# Point mutations in a minibinder against a luciferase domain-containing protein

The target is a luciferase domain-containing protein from a Chloroflexota bacterium, and the sequence used may represent a single domain of it.

Target sequence: MDETTTRRPSGVAAQIRGTVETWDGVSIHPHRFGGLEFRAGGRELGHLHGDALADLLLPKSVHDQAISDGRAQPHHVLPQSNWVSVYIREPEQVQDVVDLLHAAYDRAIKHPVRDRASE

Starting minibinder (69 residues): SIIDKLDLSPEMKKALKKMKIKMTRIYAKVKKANGGKFTPKGQKELVKKMVEKFDLKENQVYDMYFNND

Co-folded model of the target and the binder:
């Protein structure tokens, strides 16, 4: 039996992290329930629950487009928010998650959090 | 429910369902108190309540609900 003939999306979190961690200014943190969380510019971009679910925090226009074009669904907990959920069932969806994370990243780098009260 | 389909422990699923109920209730209450829309005052109120209740940062709550690019 050749273990390499198993066809299921495995290593999804590692693949996404492997790409995202190369982006200048990105950091990776533990997320609740054993997940991985990506941040940049002082903002959360999104997080992964294992290899099967990505929750991504998007600017509203990107949120609306991702749902409209079927790359993502309204968030499983907070459907009124700018969160989306991607239920990863096929390896090809890894790139969809990366692309959406990149849109969140671009906004986060352009508009980093300012934490100085005097300003 | 979509939460029931997640590959998580029953305890984690229960925690997510509780969080969903609490966050949804706070969102709806503040929105209603502000006439069904979020004025600048209503935005500050929602941010404050979410930060206090869920150990969130102010920028996270803003990004969740008010990042209307």
């Amino acid at each position: 039996m050749d273990e390499t003939t198993t066809r299921r999306p495995s290593g999804v979190a590692a693949q996404i992290r492997g790409t995202v961690e190369t982006w200048d200014g990105v950091s990776i943190h533990p997320h609740r329930f054993g997940g991985l969380e990506f941040r940049a510019g002082g903002r959360e971009l999104g997080h992964l629950h294992g290899d099967a679910l990505a929750d991504l925090l998007l600017p509203k226009s990107v949120h609306d487009q991702a749902i409209s074009d079927g790359r993502a669904q309204p968030h499983h907990v907070l459907p009124q928010s700018n969160w989306v959920s991607v239920y990863i069932r096929e390896p090809e969806q890894v790139q969809d998650v990366v692309d959406l994370l990149h849109a969140a990243y671009d906004r986060a780098i352009k508009h980093p959090v300012r934490d100085r009260a005097s300003e | 429910s979509i939460i029931d389909k997640l590959d998580l422990s029953p305890e984690m699923k229960k925690a997510l369902k509780k969080m969903k109920i609490k966050m949804t209730r706070i969102y709806a209450k503040v929105k209603k108190a502000n006439g069904g829309k979020f004025t600048p005052k209503g935005q500050k109120e929602l941010v404050k309540k979410m930060v206090e209740k869920f150990d969130l940062k102010e920028n996270q709550v803003y990004d969740m609900y008010f990042n209307n690019d």

The site on the target combines loops (R32 and F33, much of H76 to N82, H111 and V113), strand residues (including R43, H49 and L57 to P59) and the helical residues K60, S61 and R107. All structures and binding effects are computed rather than measured and may be mistaken. Each variant is made from, and compared with, the best design so far, called the baseline.

## N67G

Binder N67, in the C-terminal loop, rests against target P59 and forms backbone hydrogen bonds with K60 and N82. With the starting design as the baseline, N67G lowers predicted affinity for the target. Of these contacts, glycine keeps only the bond to N82. Lost packing and a more flexible tail probably outweigh a new bond from binder N68 to target R107.

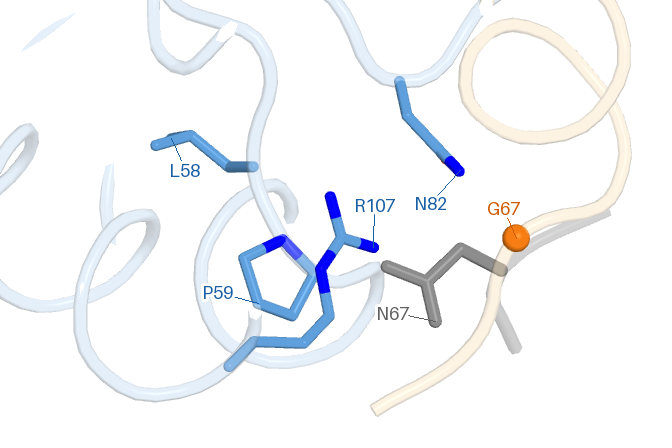
N67G near target L58, P59, N82 and R107, with the old side chain in gray, the new one in orange and target residues in blue. Only one of the repeated predictions is pictured each time, with dashes for its possible hydrogen bonds; the text follows the consensus of the predictions, so the two can differ.

## N68W

The next binder residue, N68, only grazes target K60. The N68W variant's computed affinity appears lower than that of the baseline. The variant cannot be placed reliably, so no contacts explain the result, although the tail may lack room for an indole ring.

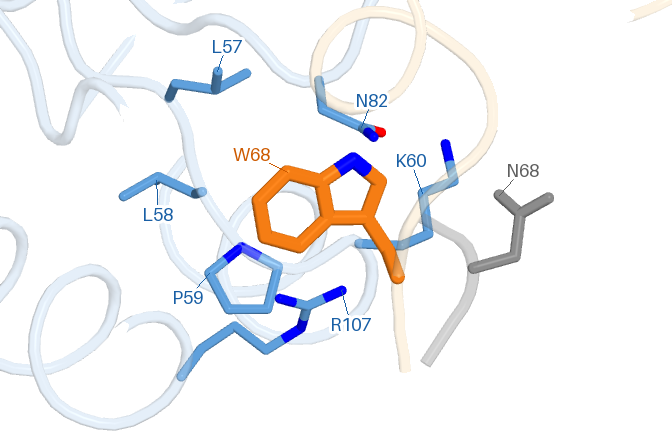
N68W with target L57 to K60, N82 and R107.

## D63K

Binder D63, in helix 3, forms salt bridges with target R43 and R107, lies against R43 and L57, and bonds to N82 through its backbone. The binder bearing D63K is predicted to engage the target far less tightly than the baseline does. Its pose is uncertain, but a positive charge between two arginines would plausibly turn attraction into repulsion.

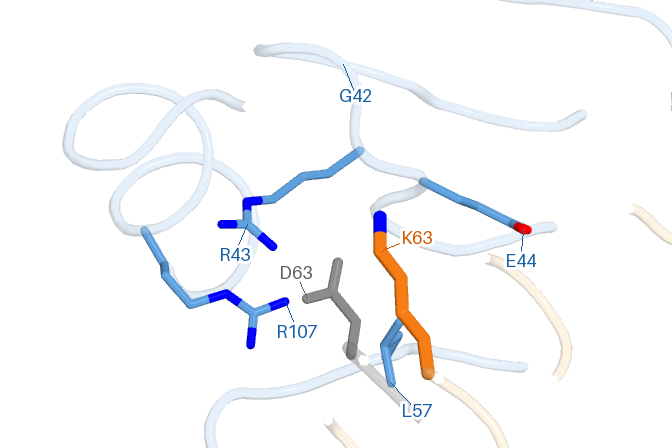
D63K with target G42, R43, E44, L57 and R107.

## N59L

Binder N59, also in helix 3, sits against target V113. Relative to the baseline, N59L sharply lowers modelled affinity. No dependable bound arrangement emerges. Leucine might seem a natural partner for valine, so the loss suggests that the shape or polarity of the asparagine amide matters.

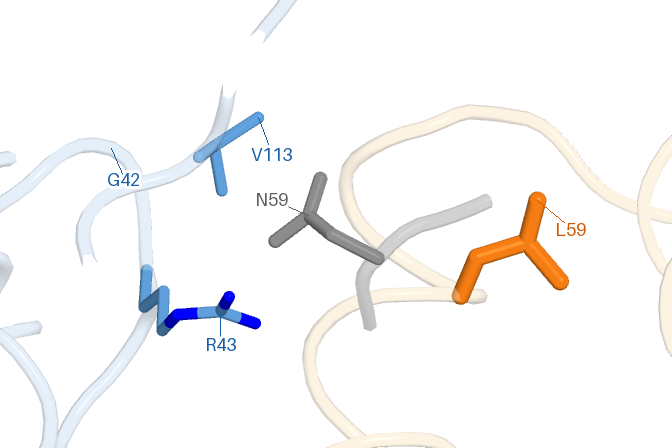
N59L, overlaid on the baseline pose, with target G42, R43 and V113.

## D69E

The binder's last residue, D69, contacts target P59 and hydrogen-bonds to S61 and the backbone of K60. The D69E variant's predicted affinity seems about the same as that of the baseline, and aspartate is retained. Glutamate bonds to S61 through its own backbone and reaches target R107 for a salt bridge, apparently trading one set of polar contacts for another of similar value.

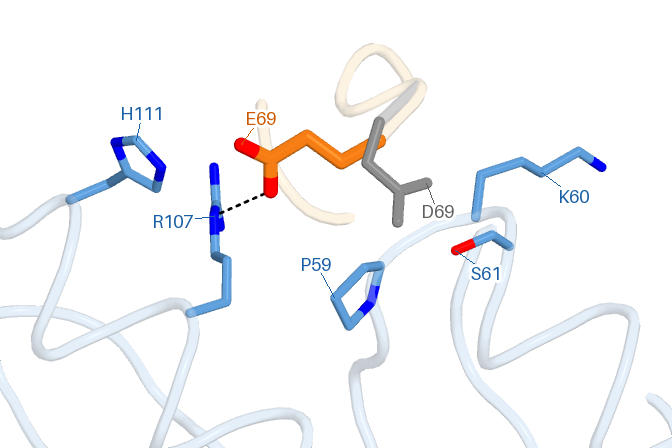
D69E with target P59, K60, S61, R107 and H111.

## D63W

This mutation returns to binder D63, the salt-bridge partner of target R43 and R107. With D63W, the binder is expected to hold the target much less tightly than the baseline does. The binding mode is again unresolved. Since both a neutral and a positive replacement fare badly, loss of the carboxylate is the likely common cause, though added size may contribute.

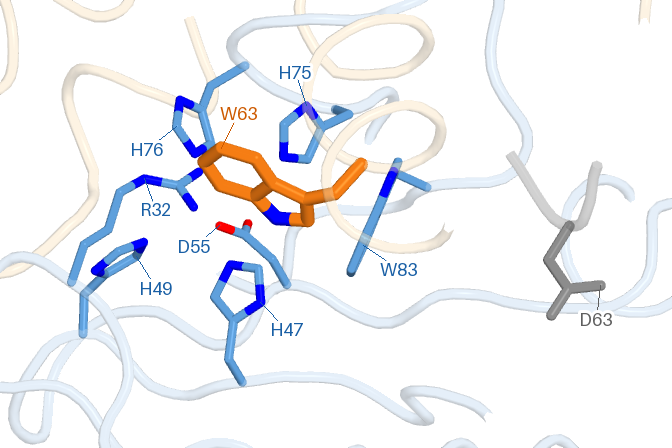
D63W, overlaid on the baseline pose, with target R32, H47, H49, D55, H75, H76 and W83.

## Y27R

Binder Y27, in helix 1, leans on target Q80. Y27R keeps predicted affinity roughly at baseline and is not carried forward. Arginine preserves the packing and adds a hydrogen bond to Q80, which may be worth little if water competes for the same groups.

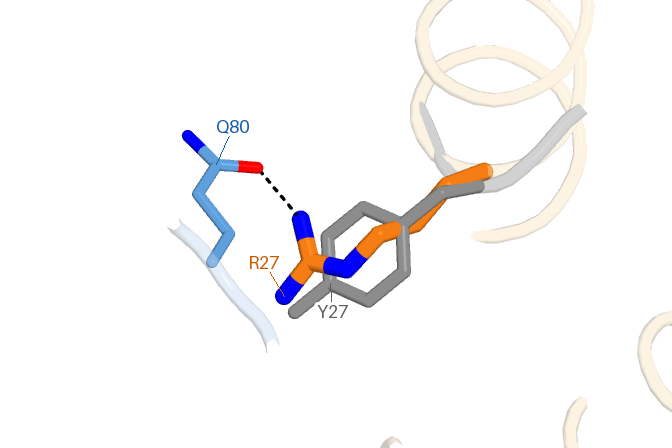
Y27R with target Q80.

## T24P

Binder T24, in helix 1, makes only marginal contact with target V77. The T24P variant's computed affinity appears far higher than that of the baseline, and it becomes the new baseline. Proline itself just brushes target Q80, but contacts change elsewhere. Binder L6 moves from target L53 to H49, binder M19 gains target F33, and the backbone of binder F54 bonds to target R32, while binder N67 loses its bond to target N82. Proline restricts the backbone and often bends a helix, so it may act by adjusting how the binder sits across the site.

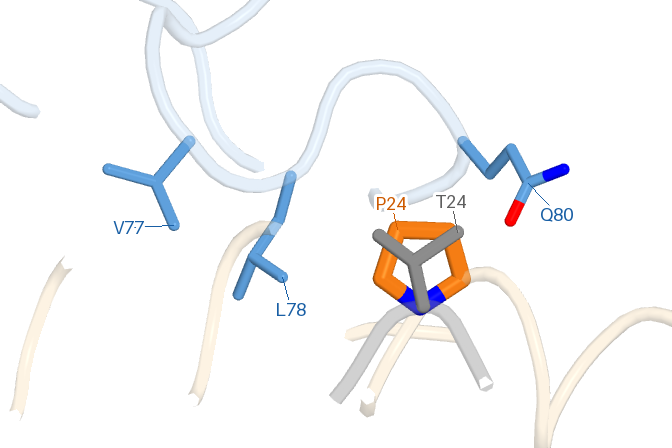
T24P with target V77, L78 and Q80.

## L6Y

Binder L6, in the N-terminal loop, now lies against target H49. The binder bearing L6Y is modelled to engage the target less tightly than the baseline does. Tyrosine makes only a glancing contact with target A52, and binder L8 comes away from target F33. The larger ring probably unsettles the surrounding fit.

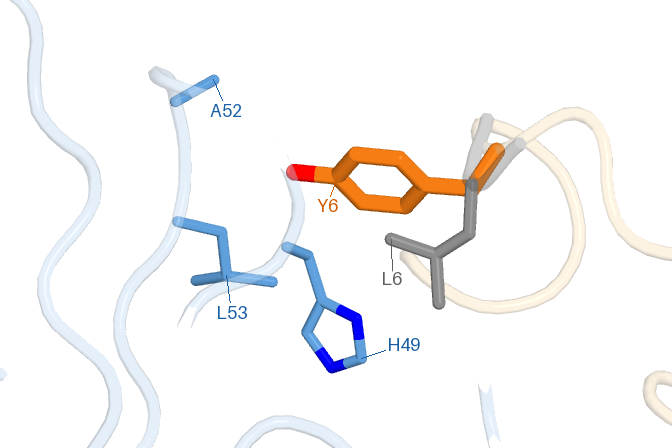
L6Y with target H49, A52 and L53.

## L8A

Binder L8, in the same loop, packs against target F33. Against the T24P baseline, L8A raises predicted affinity and is carried forward. Alanine scarcely reaches F33, and binder N59 loses a hydrogen bond to the backbone of target G42. These contacts do not explain the gain, though a smaller side chain might ease crowding around F33.

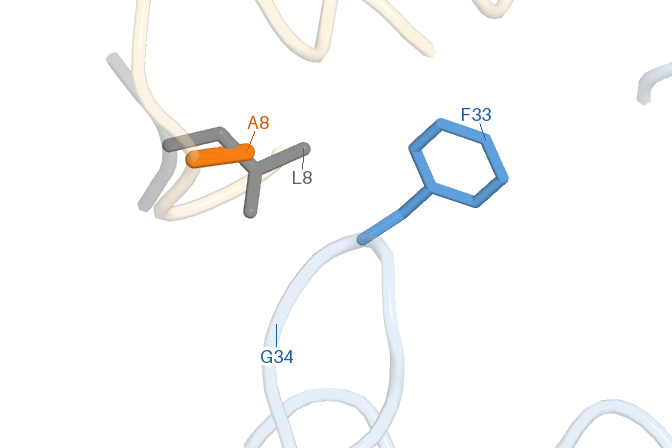
L8A with target F33 and G34.

## L6Y revisited

L6Y is next made in T24P/L8A, where binder L6 still contacts target H49. The variant's predicted affinity seems far lower than that of the baseline. This time tyrosine packs against both H49 and L53 of the target, but binder M19 leaves target F33, and binder F54 and D55 lose their backbone bonds to target R32. In both backgrounds tyrosine costs a contact with F33, suggesting that its bulk is accommodated at the expense of that target loop.

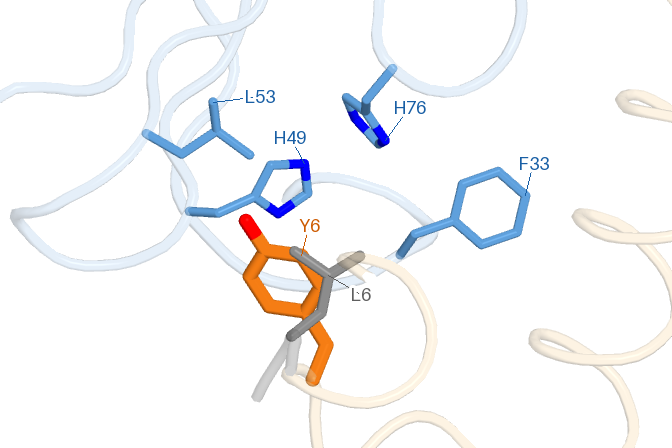
L6Y with target F33, H49, L53 and H76.

## M12L

Binder M12, in helix 1, is among the side chains covering target F33. The binder bearing M12L is predicted to engage the target far less tightly than the baseline does. Leucine still touches F33, and binder N59 regains its bond to target G42, so the contacts leave the loss unexplained. Flexible, unbranched methionine may simply fit the aromatic ring better.

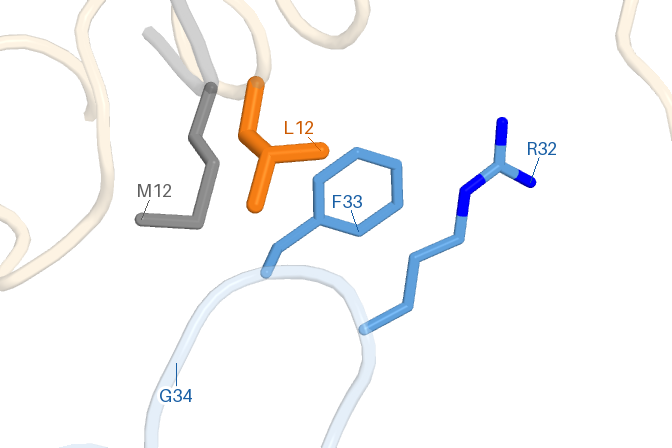
M12L with target R32, F33 and G34.

## Q60E

Binder Q60, in helix 3, hydrogen-bonds to target E44. With T24P/L8A as the baseline, Q60E raises computed affinity and is kept. Glutamate has no persistent target contact. Elsewhere, binder A8 settles against target F33, the backbone of binder F66 bonds to target N82, and binder N68 bonds to the backbone of target L58. Binder F54 and D55 give up their bonds to target R32, and binder D63 loses its packing against target R43 but keeps the salt bridge. The benefit is probably indirect, perhaps because moving away from the like-charged E44 seats the tail better.

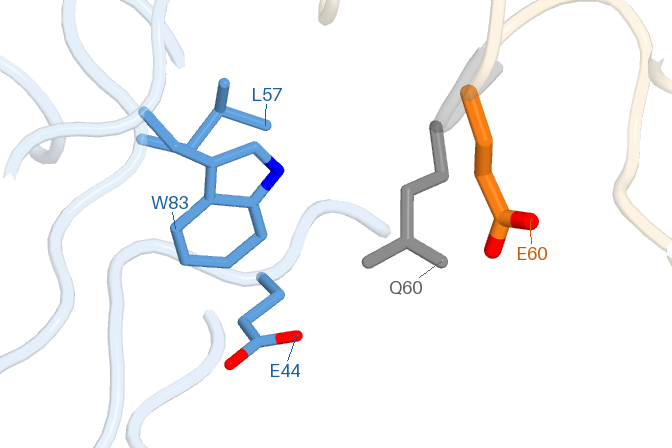
Q60E with target E44, L57 and W83.

## N59D

In T24P/L8A/Q60E, binder N59 still rests on target V113. The N59D variant's modelled affinity appears much lower than that of the baseline. Aspartate hardly meets V113, and the binder shifts. Binder E60 gains a salt bridge with target R32 and binder M64 meets target L78, but binder D63 and F66 lose their bonds to target N82, as does binder N68 to target L58. Taken with N59L, this suggests that the position needs a neutral, polar amide and that similar size is not enough.

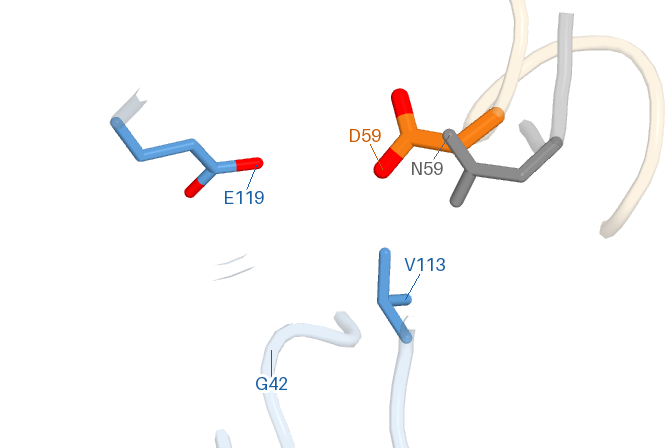
N59D with target G42, V113 and E119.

## N68E

Binder N68 is by now well connected, bonding to the backbone of target L58 and K60, packing against P59 and R107, and bonding to R107 through its own backbone. The binder bearing N68E is expected to engage the target less tightly than the baseline does. Glutamate only skims K60, and binder F66 loses its bond to target N82, although binder N67 picks up R107. Like tryptophan, glutamate is larger than asparagine and lacks its amide, which probably suits this stretch of target backbone.

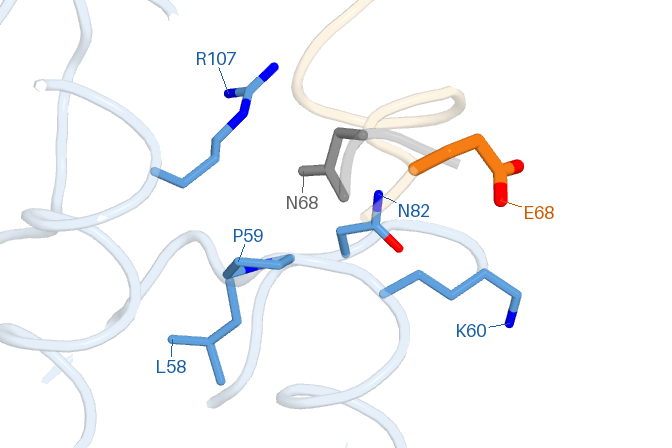
N68E with target L58, P59, K60, N82 and R107.

## D69Q

Binder D69 hydrogen-bonds to the backbone of target K60 and S61 and to the S61 side chain, against which it also packs. Relative to the baseline, D69Q lowers predicted affinity. Glutamine lies against target H111 instead, binder N68 loses target L58 and P59, and binder F66 loses target N82. Because glutamate is tolerated in the starting design, negative charge seems to help anchor the tail, although the two backgrounds differ.

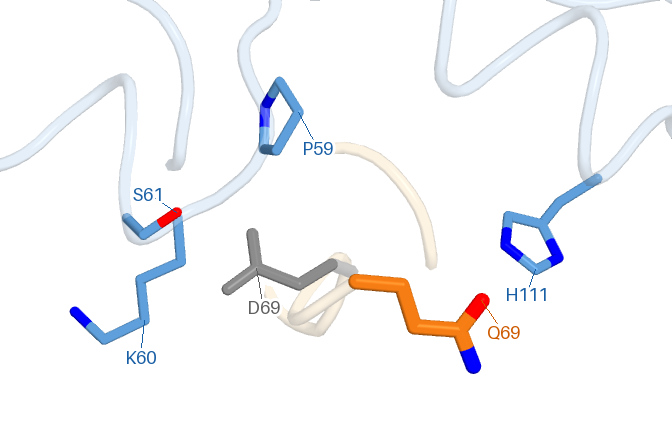
D69Q with target P59, K60, S61 and H111.

## The resulting design

The best design is T24P/L8A/Q60E. Its predicted affinity is far above that of the starting minibinder, and its interface is modelled with confidence.

Final sequence: SIIDKLDASPEMKKALKKMKIKMPRIYAKVKKANGGKFTPKGQKELVKKMVEKFDLKENEVYDMYFNND

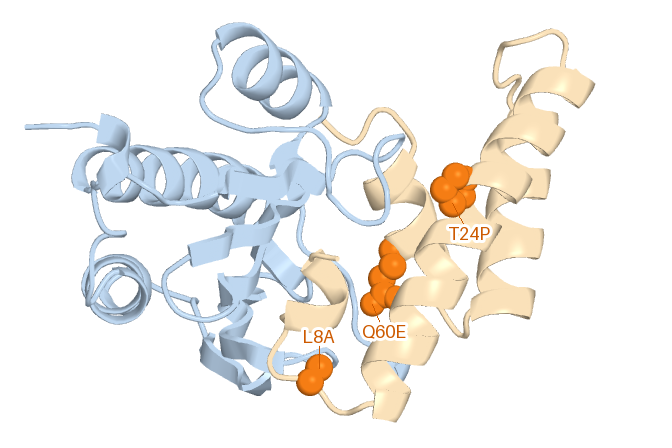
The whole final complex, with the target in pale blue, the binder in pale orange and the T24P/L8A/Q60E side chains as orange spheres.

## What the predictions favor

On one side of the site, the predictions favor a polar helix 3 and tail in the binder. D63 pairs with target R43 and R107, N59 offers a neutral amide beside target V113, and the backbone of D63, M64 and F66 bonds to target N82. Asparagines at binder positions 67 and 68 and an acidic residue at 69 suit the target stretch from L58 to S61.

On the other side, they favor closely fitted nonpolar side chains, with binder L6 on target H49 and a small A8 and flexible M12 on target F33. Binder L16 also covers F33, and binder I2, I3, K20 and M23 line target H76 to L78, though these positions are untested. Binder P24 and E60 appear to help mainly by repositioning other contacts, while position 27 accepts tyrosine or arginine.

The predictions argue most strongly against replacing the binder's carboxylate at 63, its amide at 59 or its methionine at 12, and against tyrosine at 6. They also disfavor glycine at 67, larger side chains at 68 and loss of the negative charge at 69.